# Designing a nanobody against a Glomus cerebriforme HTH myb-type protein

This site mixes two kinds of chemistry. Its helices present aliphatic and aromatic side chains interspersed with acids and bases, with loop residues nearby, so a binder has to cover greasy surface while accommodating charges. The target is an HTH myb-type domain-containing protein from Glomus cerebriforme, possibly a single domain of it, and the binder is a nanobody (VHH). All structures and effects here come from computation, not experiment.

Target sequence: MRSKEILFREEDNVLIRKYMKEYGHRKNRFALISKLLDSKFNNKQISEHWRNSLNPELCHEEFGFYEKTIIDLLVPKYQKSDKIQWKFVIVEMKIYFEKLYSENKIKNYWYSKNRNNNTKDSKSKTKTVKRNAPYSKSRKQNVI

Starting nanobody: EVQLVESGGGLVQAGGSLRLSCVASGITLKSRIMAWYRQPPGNERDWVATILDGNAKYADSVKGRFTVSRDNAKNTLYLQMNSLEPEDTATYYCWDFRKKIWGQGTLVTVSS

This is the structural model for those sequences.
């Protein structure tokens, strides 16, 4: 029962989205929402679930070659000792792609690549994918 | 406003070398993600290389032959192209990921 209590059901998600719409501007929003849910989840659990799953601004599209290339360059820039400052990686990704990616999505890519050491493996050699130029509304106008 | 101006293109025989330059104005290249792309005649633009600080990634077709670098004092991005092949014939563009702007390009023609 305790392991299931950390799982967010869709009815919980509906309430969290509703309360974020009403109270999302407050500094204590996650603690407030925890209380409104009768402390079923603590503020950290709600905050993490929002940032990684529920925030409607999240881009859920798979990383293409372009996003992977940029992540591979950004993560070493923000590595201090053995810790990676993921919040800066997320901010930079939003600057470059105009999309919000969850911390877990970026982490999953990065550690899966490094743990398996498959990133320098034949995977990239067997992919014959054209790497088209990046597009944005303003760049489309400039590129012609 | 931001401008990127590529230069250094020209005609070269297969096996030869060229160095392309991209001079930036309106931005500072230091700590900025920049890239080189190329457009072969009659084709779409293809990614060549991306650089952030001292780290770069390359397309498989140019890895080991091309090197991207920059000179922060001159605010200039470089692409050193060695062991050129006819398939490297293209108009080469630098691109700024943040402002999302292209230069006008510089033509490289590699004859066999």
């Amino acid at each position: 029962m305790r392991s299931k209590e950390i799982l967010f059901r869709e009815e919980d998600n509906v309430l969290i989205r509703k309360y974020m719409k009403e109270y999302g501007h407050r500094k204590n929003r996650f603690a407030l929402i925890s209380k409104l849910l009768d402390s079923k989840f603590n503020n950290k659990q709600i905050s993490e679930h929002w940032r990684n799953s529920l925030n409607p601004e999240l881009c859920h599209e798979e990383f293409g070659f372009y996003e992977k290339t940029i992540i591979d360059l950004l993560v070493p820039k923000y590595q201090k000792s053995d810790k990676i400052q993921w919040k800066f990686v997320i901010v930079e990704m939003k600057i470059y792609f105009e999309k919000l990616y969850s911390e877990n999505k970026i982490k999953n890519y990065w550690y899966s690549k490094n743990r398996n050491n498959n990133t320098k493996d034949s995977k990239s050699k067997t992919k014959t994918v054209k790497r088209n130029a990046p597009y944005s509304k303003s760049r489309k106008q400039n590129v012609i | 406003e931001v401008q990127l101006v590529e230069s250094g293109g020209g005609l070269v025989q297969a096996g030869g070398s060229l160095r392309l330059s991209c001079v930036a104005s309106g931005i500072t290249l230091k700590s900025r993600i920049m890239a080189w792309y190329r457009q072969p005649p009659g084709n779409e633009r293809d990614w060549v290389a991306t650089i952030l600080d001292g780290n770069a990634k390359y397309a498989d077709s140019v890895k080991g032959r091309f090197t991207v670098s920059r000179d922060n004092a001159k605010n200039t991005l470089y692409l050193q192209m060695n062991s050129l092949e006819p398939e490297d014939t293209a108009t080469y563009y630098c691109w700024d990921f943040r402002k999302k702007i292209w230069g006008q390009g510089t033509l490289v023609t590699v004859s066999s």

Numbering runs sequentially along each chain and follows no antibody scheme. Each variant adds one binder mutation to the current lead, initially the starting nanobody, and is compared with it.

## R32→F

The R32→F substitution is predicted to reduce affinity for the target. R32, in CDR1, only grazes target Y96, and the phenylalanine finds no lasting partner. The nanobody repositions, and its framework Y37 loses target A133. The ring seems to add nonpolar surface with nothing to bury it against, though the arginine's marginal contact hardly explains the loss.

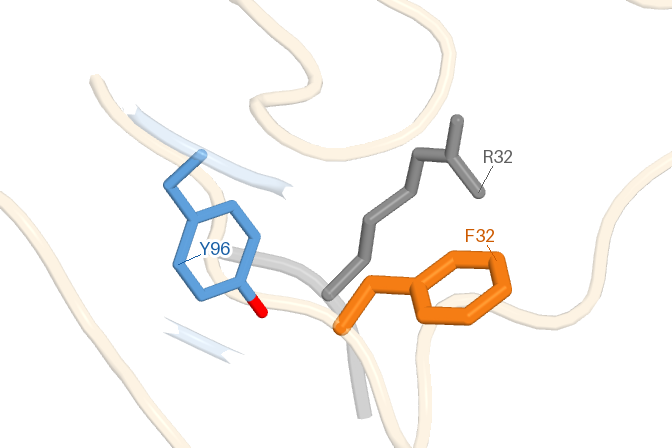
R32→F near target Y96, with the old side chain in gray, the new one in orange and target residues in blue. Each close-up shows one of several predicted models, with close polar atoms joined by dashes; some don't hold up in repeat predictions, and the text doesn't count them.

## L52→D

The L52→D variant is predicted to be a far weaker binder than the current lead. L52, in CDR2, lies against target L73, L74 and K77, whereas with aspartate the complex cannot be modelled reliably. Although the lysine might seem to invite an acid, a short carboxylate beside the leucines would probably give up water and get little in return.

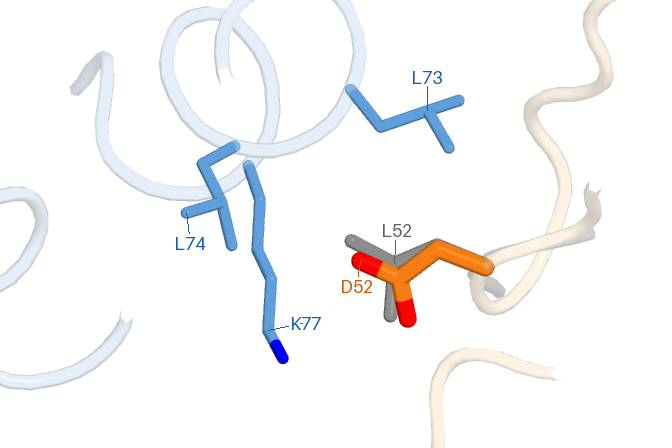
L52→D with target L73, L74 and K77.

## I33→P

The I33→P variant shows essentially unchanged predicted binding, and the mutation is not kept. I33, in CDR1, touches target I70, L74 and Y96 and makes a backbone hydrogen bond to Y96. Proline, which has no backbone NH, loses that bond and the L74 contact but still meets I70 and Y96. This suggests that nonpolar contact with those residues matters more than the bond.

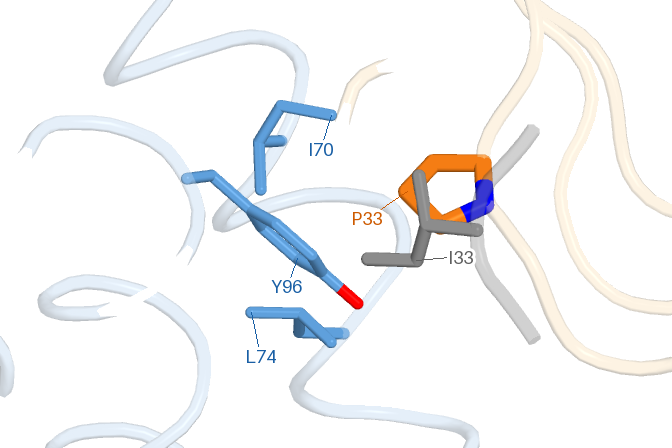
I33→P with target I70, L74 and Y96.

## F97→I

F97→I is likely neutral for binding the target, so the current lead stands. The binder's F97, in CDR3, rests against target Y66, I70 and Y96. Isoleucine keeps only Y96 of these, and the nanobody moves so that it also meets I144 at the target's C-terminus. Binder W95 picks up V143 and I144, while Y37 trades A133 for a hydrogen bond to the I144 backbone. The new contacts may offset those lost on the helix.

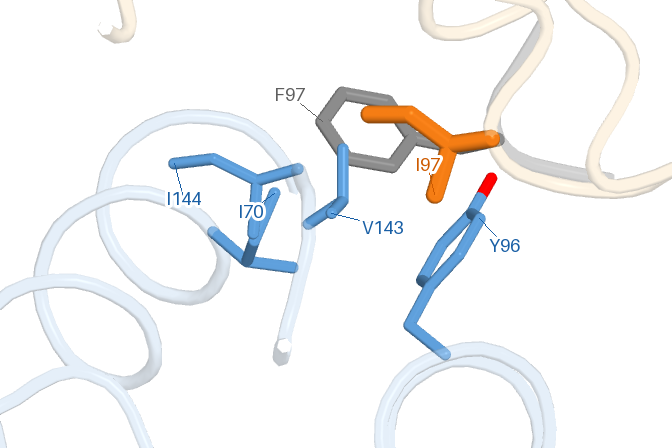
F97→I with target I70, Y96, V143 and I144, the old binder superposed on the new pose.

## F97→R

If you make F97→R, predicted binding stays put, and this mutation is also set aside. Arginine gives up target Y66 and I70, lies against Y96 and I144, and hydrogen bonds to the backbones of Y96 and V143. The nanobody again moves, with Y37 and W95 reaching V143 and Y37 bonding to the I144 backbone. Backbone carbonyls can satisfy a guanidinium group, which may be why a charge is tolerated here.

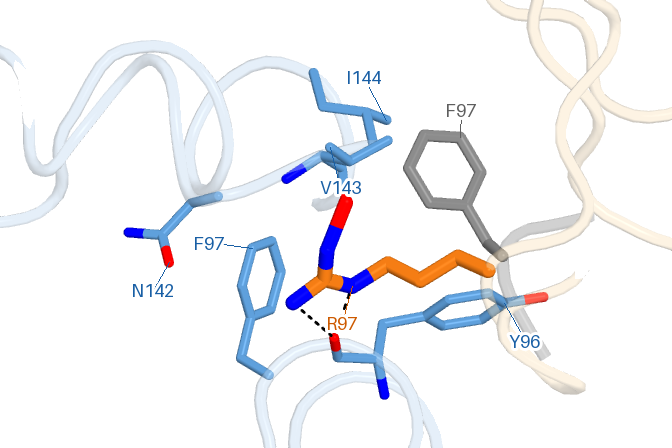
F97→R with target Y96, F97, N142, V143 and I144, the old binder superposed on the new pose.

## L52→I

The L52→I substitution lowers computed affinity. Isoleucine holds on to target L73 and L74 but not K77, and the nanobody settles differently. Binder W47 gains T69, but I33 loses L74 and its hydrogen bond to Y96, and Y37 loses A133. The isomers are about equally greasy, so shape is the likely cause: branching closer to the backbone may fit this patch less well.

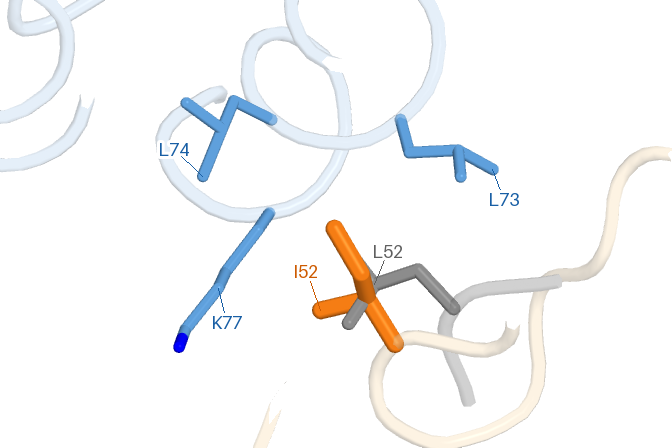
L52→I with target L73, L74 and K77.

## K57→A

The K57→A variant is expected to bind more weakly than the current lead. K57, in CDR2, runs along target T69, D72 and L73 and forms a salt bridge with D72. Alanine reaches none of them, the binding orientation changes, and binder Y37 leaves A133. Both the lysine's hydrocarbon stem and its charge disappear, so their contributions cannot be separated.

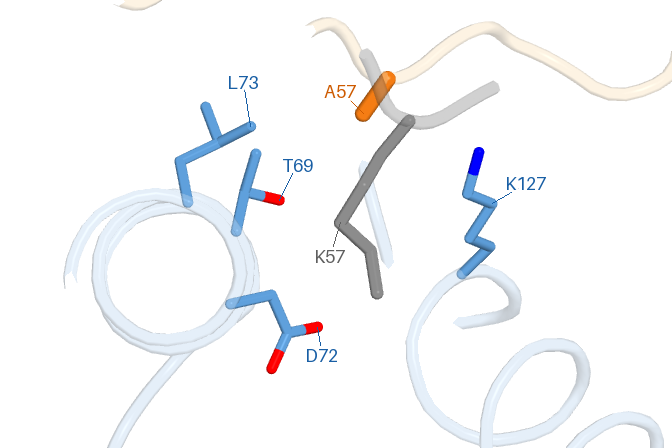
K57→A with target T69, D72, L73 and K127.

## T50→N

The T50→N variant shows poorer binding in the models. T50, in CDR2, touches target L73. Asparagine keeps that contact and adds T69, but binder K57 loses its salt bridge to D72. The amide may crowd the lysine, which also lies against T69, and it offers L73 a more polar partner than threonine with its methyl group.

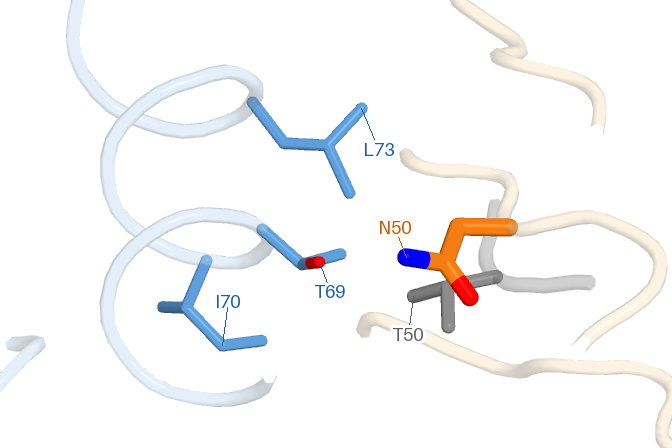
T50→N with target T69, I70 and L73.

## I33→T

I33→T is likely to be highly detrimental to binding. Where isoleucine sits among target I70, L74 and Y96, threonine yields no trustworthy model of the complex. It keeps the β-branch but is smaller and carries a hydroxyl. Since the compact proline is tolerated, polarity in a greasy spot is a more plausible cause than size.

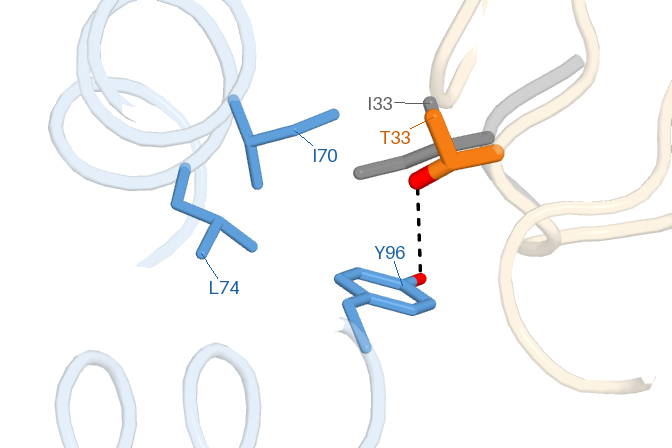
I33→T with target I70, L74 and Y96.

## D53→E

If you make D53→E, computed binding barely moves, and the current lead is retained. D53, in CDR2, just brushes target K77, and the longer glutamate rests against it. The nanobody shifts, with W95 gaining target V143 and Y37 losing A133. No salt bridge appears despite the opposite charges, and the closer approach seems worth little.

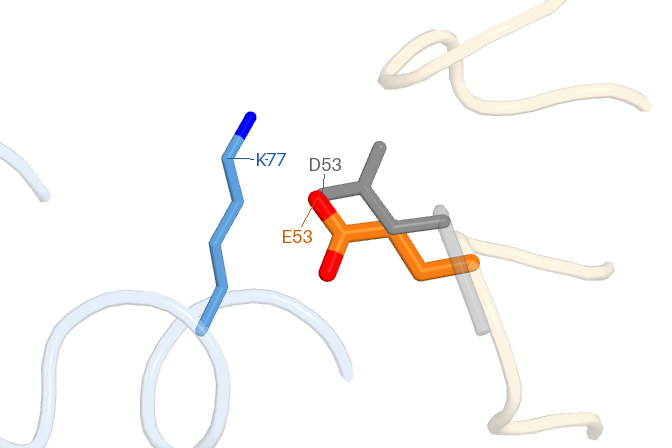
D53→E beside target K77.

## I101→L

The I101→L substitution is predicted to be neutral for affinity and is not carried forward. Neither side chain at this CDR3 position makes persistent contact with the target. The nanobody does sit somewhat differently, but exchanging similar residues outside the contact surface would be expected to matter little.

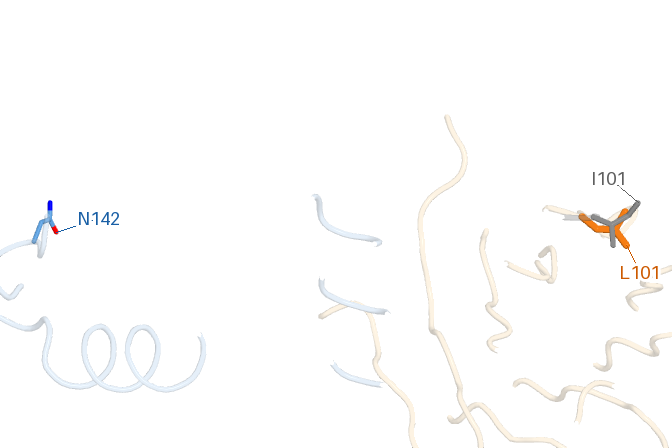
I101→L, shown with target N142.

## F97→W

The F97→W variant is predicted to be a stronger binder and becomes the current lead. Tryptophan keeps phenylalanine's contacts with target Y66, I70 and Y96 and extends to the target's own F97 and P134. Binder K100 gains a hydrogen bond to the Y96 backbone and contact with Y135, while losing its salt bridge to E98. Binder I33 loses its hydrogen bond to Y96.

The broad indole probably fills this aromatic-rich space more completely. Unlike isoleucine and arginine, it adds partners without giving up the helix that carries Y66 and I70.

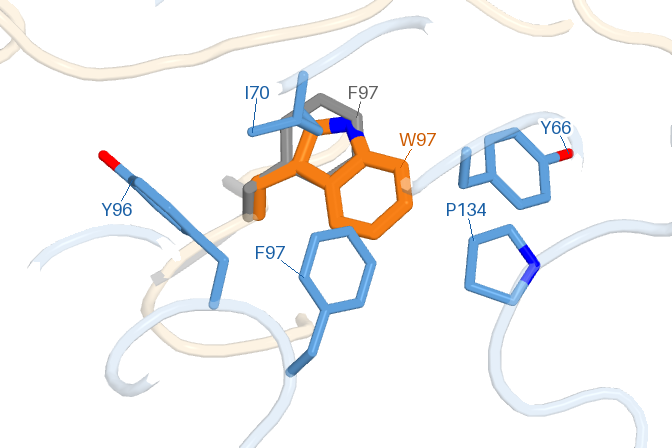
F97→W with target Y66, I70, Y96, F97 and P134.

## D53→E with W97

On the current lead, which now carries W97, the D53→E variant shows unchanged predicted binding and is not adopted. This time both acids only skim target K77. The extra methylene makes no clear difference in either background, consistent with a position at the rim of the interface.

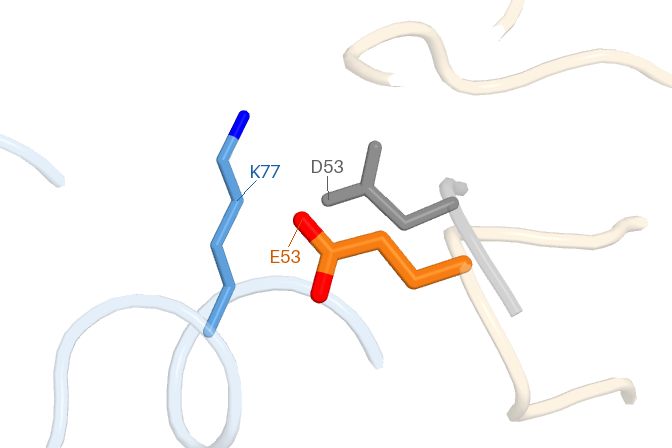
D53→E shown with target K77.

## I33→L

I33→L is likely beneficial for binding, and it joins W97 in the current lead. Leucine keeps target I70 and Y96 but drops L74. Elsewhere, binder K100 regains its salt bridge with E98, and W47 loses R131. The contacts at position 33 do not explain the gain, though leucine's shape may sit more comfortably against the target residues it shares with W97.

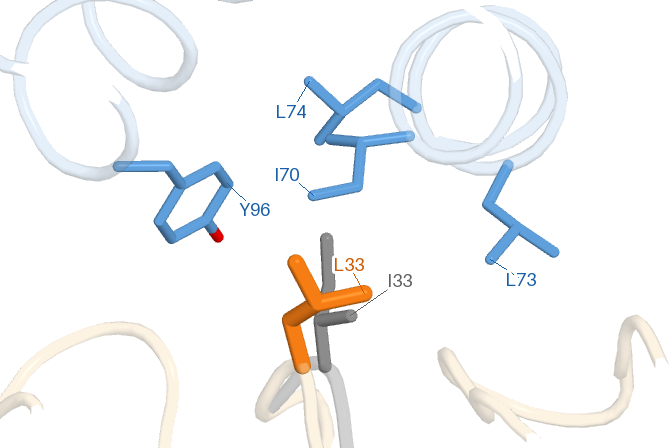
I33→L with target I70, L73, L74 and Y96.

## L33→F

If you make L33→F, predicted binding falls sharply. Phenylalanine adds target L73 and L74 to leucine's I70 and Y96, but the nanobody is displaced. Binder S31 loses a backbone hydrogen bond to K77, W97 loses target F97, and R98 loses a salt bridge to E92. The ring appears too bulky, gaining local contact at the expense of the surrounding fit.

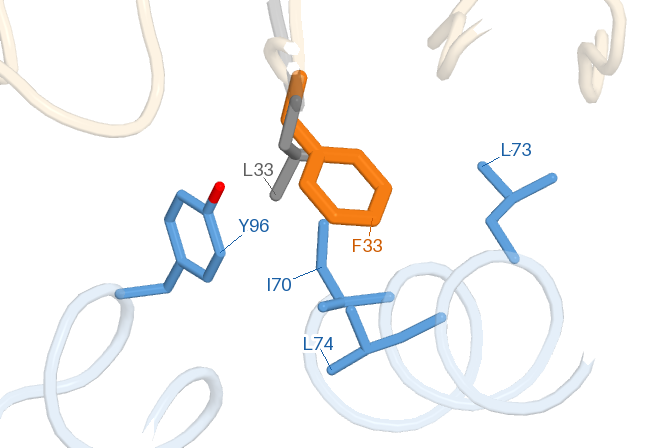
L33→F with target I70, L73, L74 and Y96.

## L52→H

The L52→H substitution greatly reduces modelled affinity. Histidine still meets target L74 and K77 but loses L73, and binder S31 again loses its hydrogen bond to K77. A flat, polar imidazole is probably a poor match for the leucines. Taken with aspartate and isoleucine, this suggests that the position depends on both nonpolar character and shape.

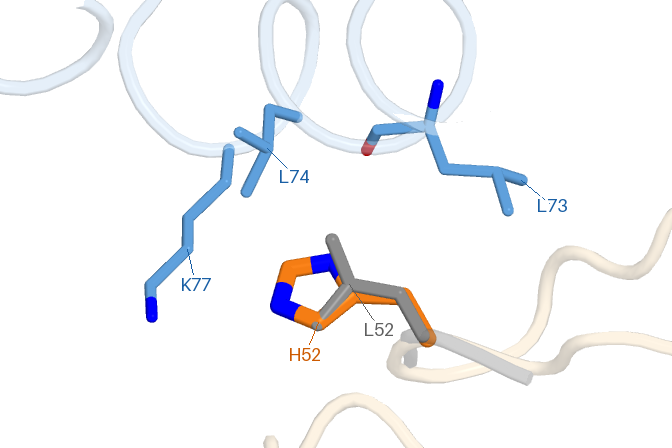
L52→H with target L73, L74 and K77.

## I101→R

The I101→R variant is predicted to be no different from the current lead in binding, and isoleucine stays. Like isoleucine and leucine, arginine forms no stable contact with the target. Tolerance of even a long, charged side chain suggests that this position faces away from the interface.

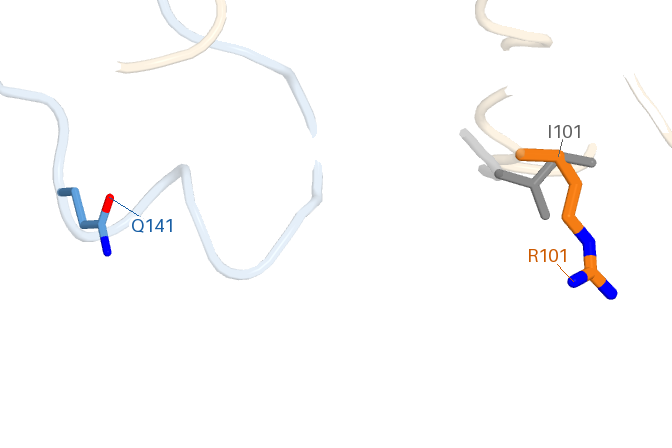
I101→R, shown with target Q141.

## The resulting design

The best design overall carries F97→W and I33→L. It is predicted to bind far better than the starting nanobody, although its modelled interface is only moderately certain.

Final nanobody: EVQLVESGGGLVQAGGSLRLSCVASGITLKSRLMAWYRQPPGNERDWVATILDGNAKYADSVKGRFTVSRDNAKNTLYLQMNSLEPEDTATYYCWDWRKKIWGQGTLVTVSS

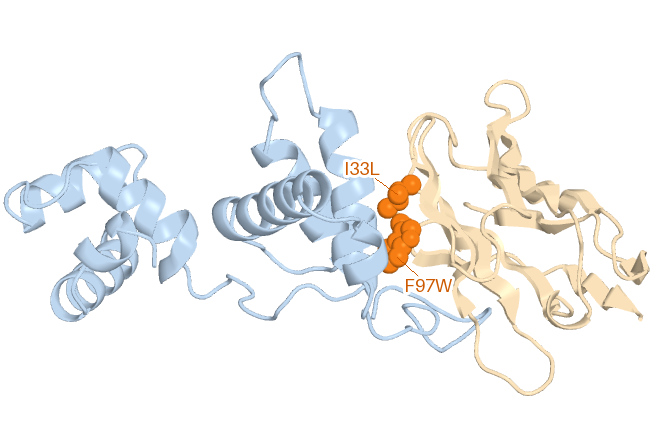
The final complex, with the target in pale blue, the binder in pale orange and the side chains that differ from the start as orange spheres.

## What this target wants from a binder

The predictions favor a closely fitted nonpolar core. At binder position 97 they favor a broad aromatic side chain, tryptophan, against target I70, Y96 and F97. Position 33 does best with a medium-sized aliphatic residue, leucine, against I70 and Y96. Position 52 prefers leucine across L73, L74 and K77, where even its isomer fares worse.

Beside that core, the models favor keeping the small T50 against target L73 and the long K57 along T69, D72 and L73. The salt bridge to D72 is absent from the final model, so the lysine's reach may count as well as its charge. R32 is also better retained than replaced with phenylalanine.

Other contacts in the final model are untested by mutation. Binder R98 and K100 pair with target E92 and E98, S31 hydrogen bonds to K77, and W47 covers F65 and Y66. Binder Y37 hydrogen bonds to Y66 and joins R45, W95 and W102 against the loop residues A133, P134 and Q141.

The predictions disfavor polar or charged residues at 52, a polar or oversized side chain at 33, an amide at 50 and truncation at 57. Lengthening the acid at 53 or changing 101 offers no computed gain. Extra local contact is a poor guide on this surface, since the variants that gain it while disturbing neighboring interactions can be predicted to bind much worse.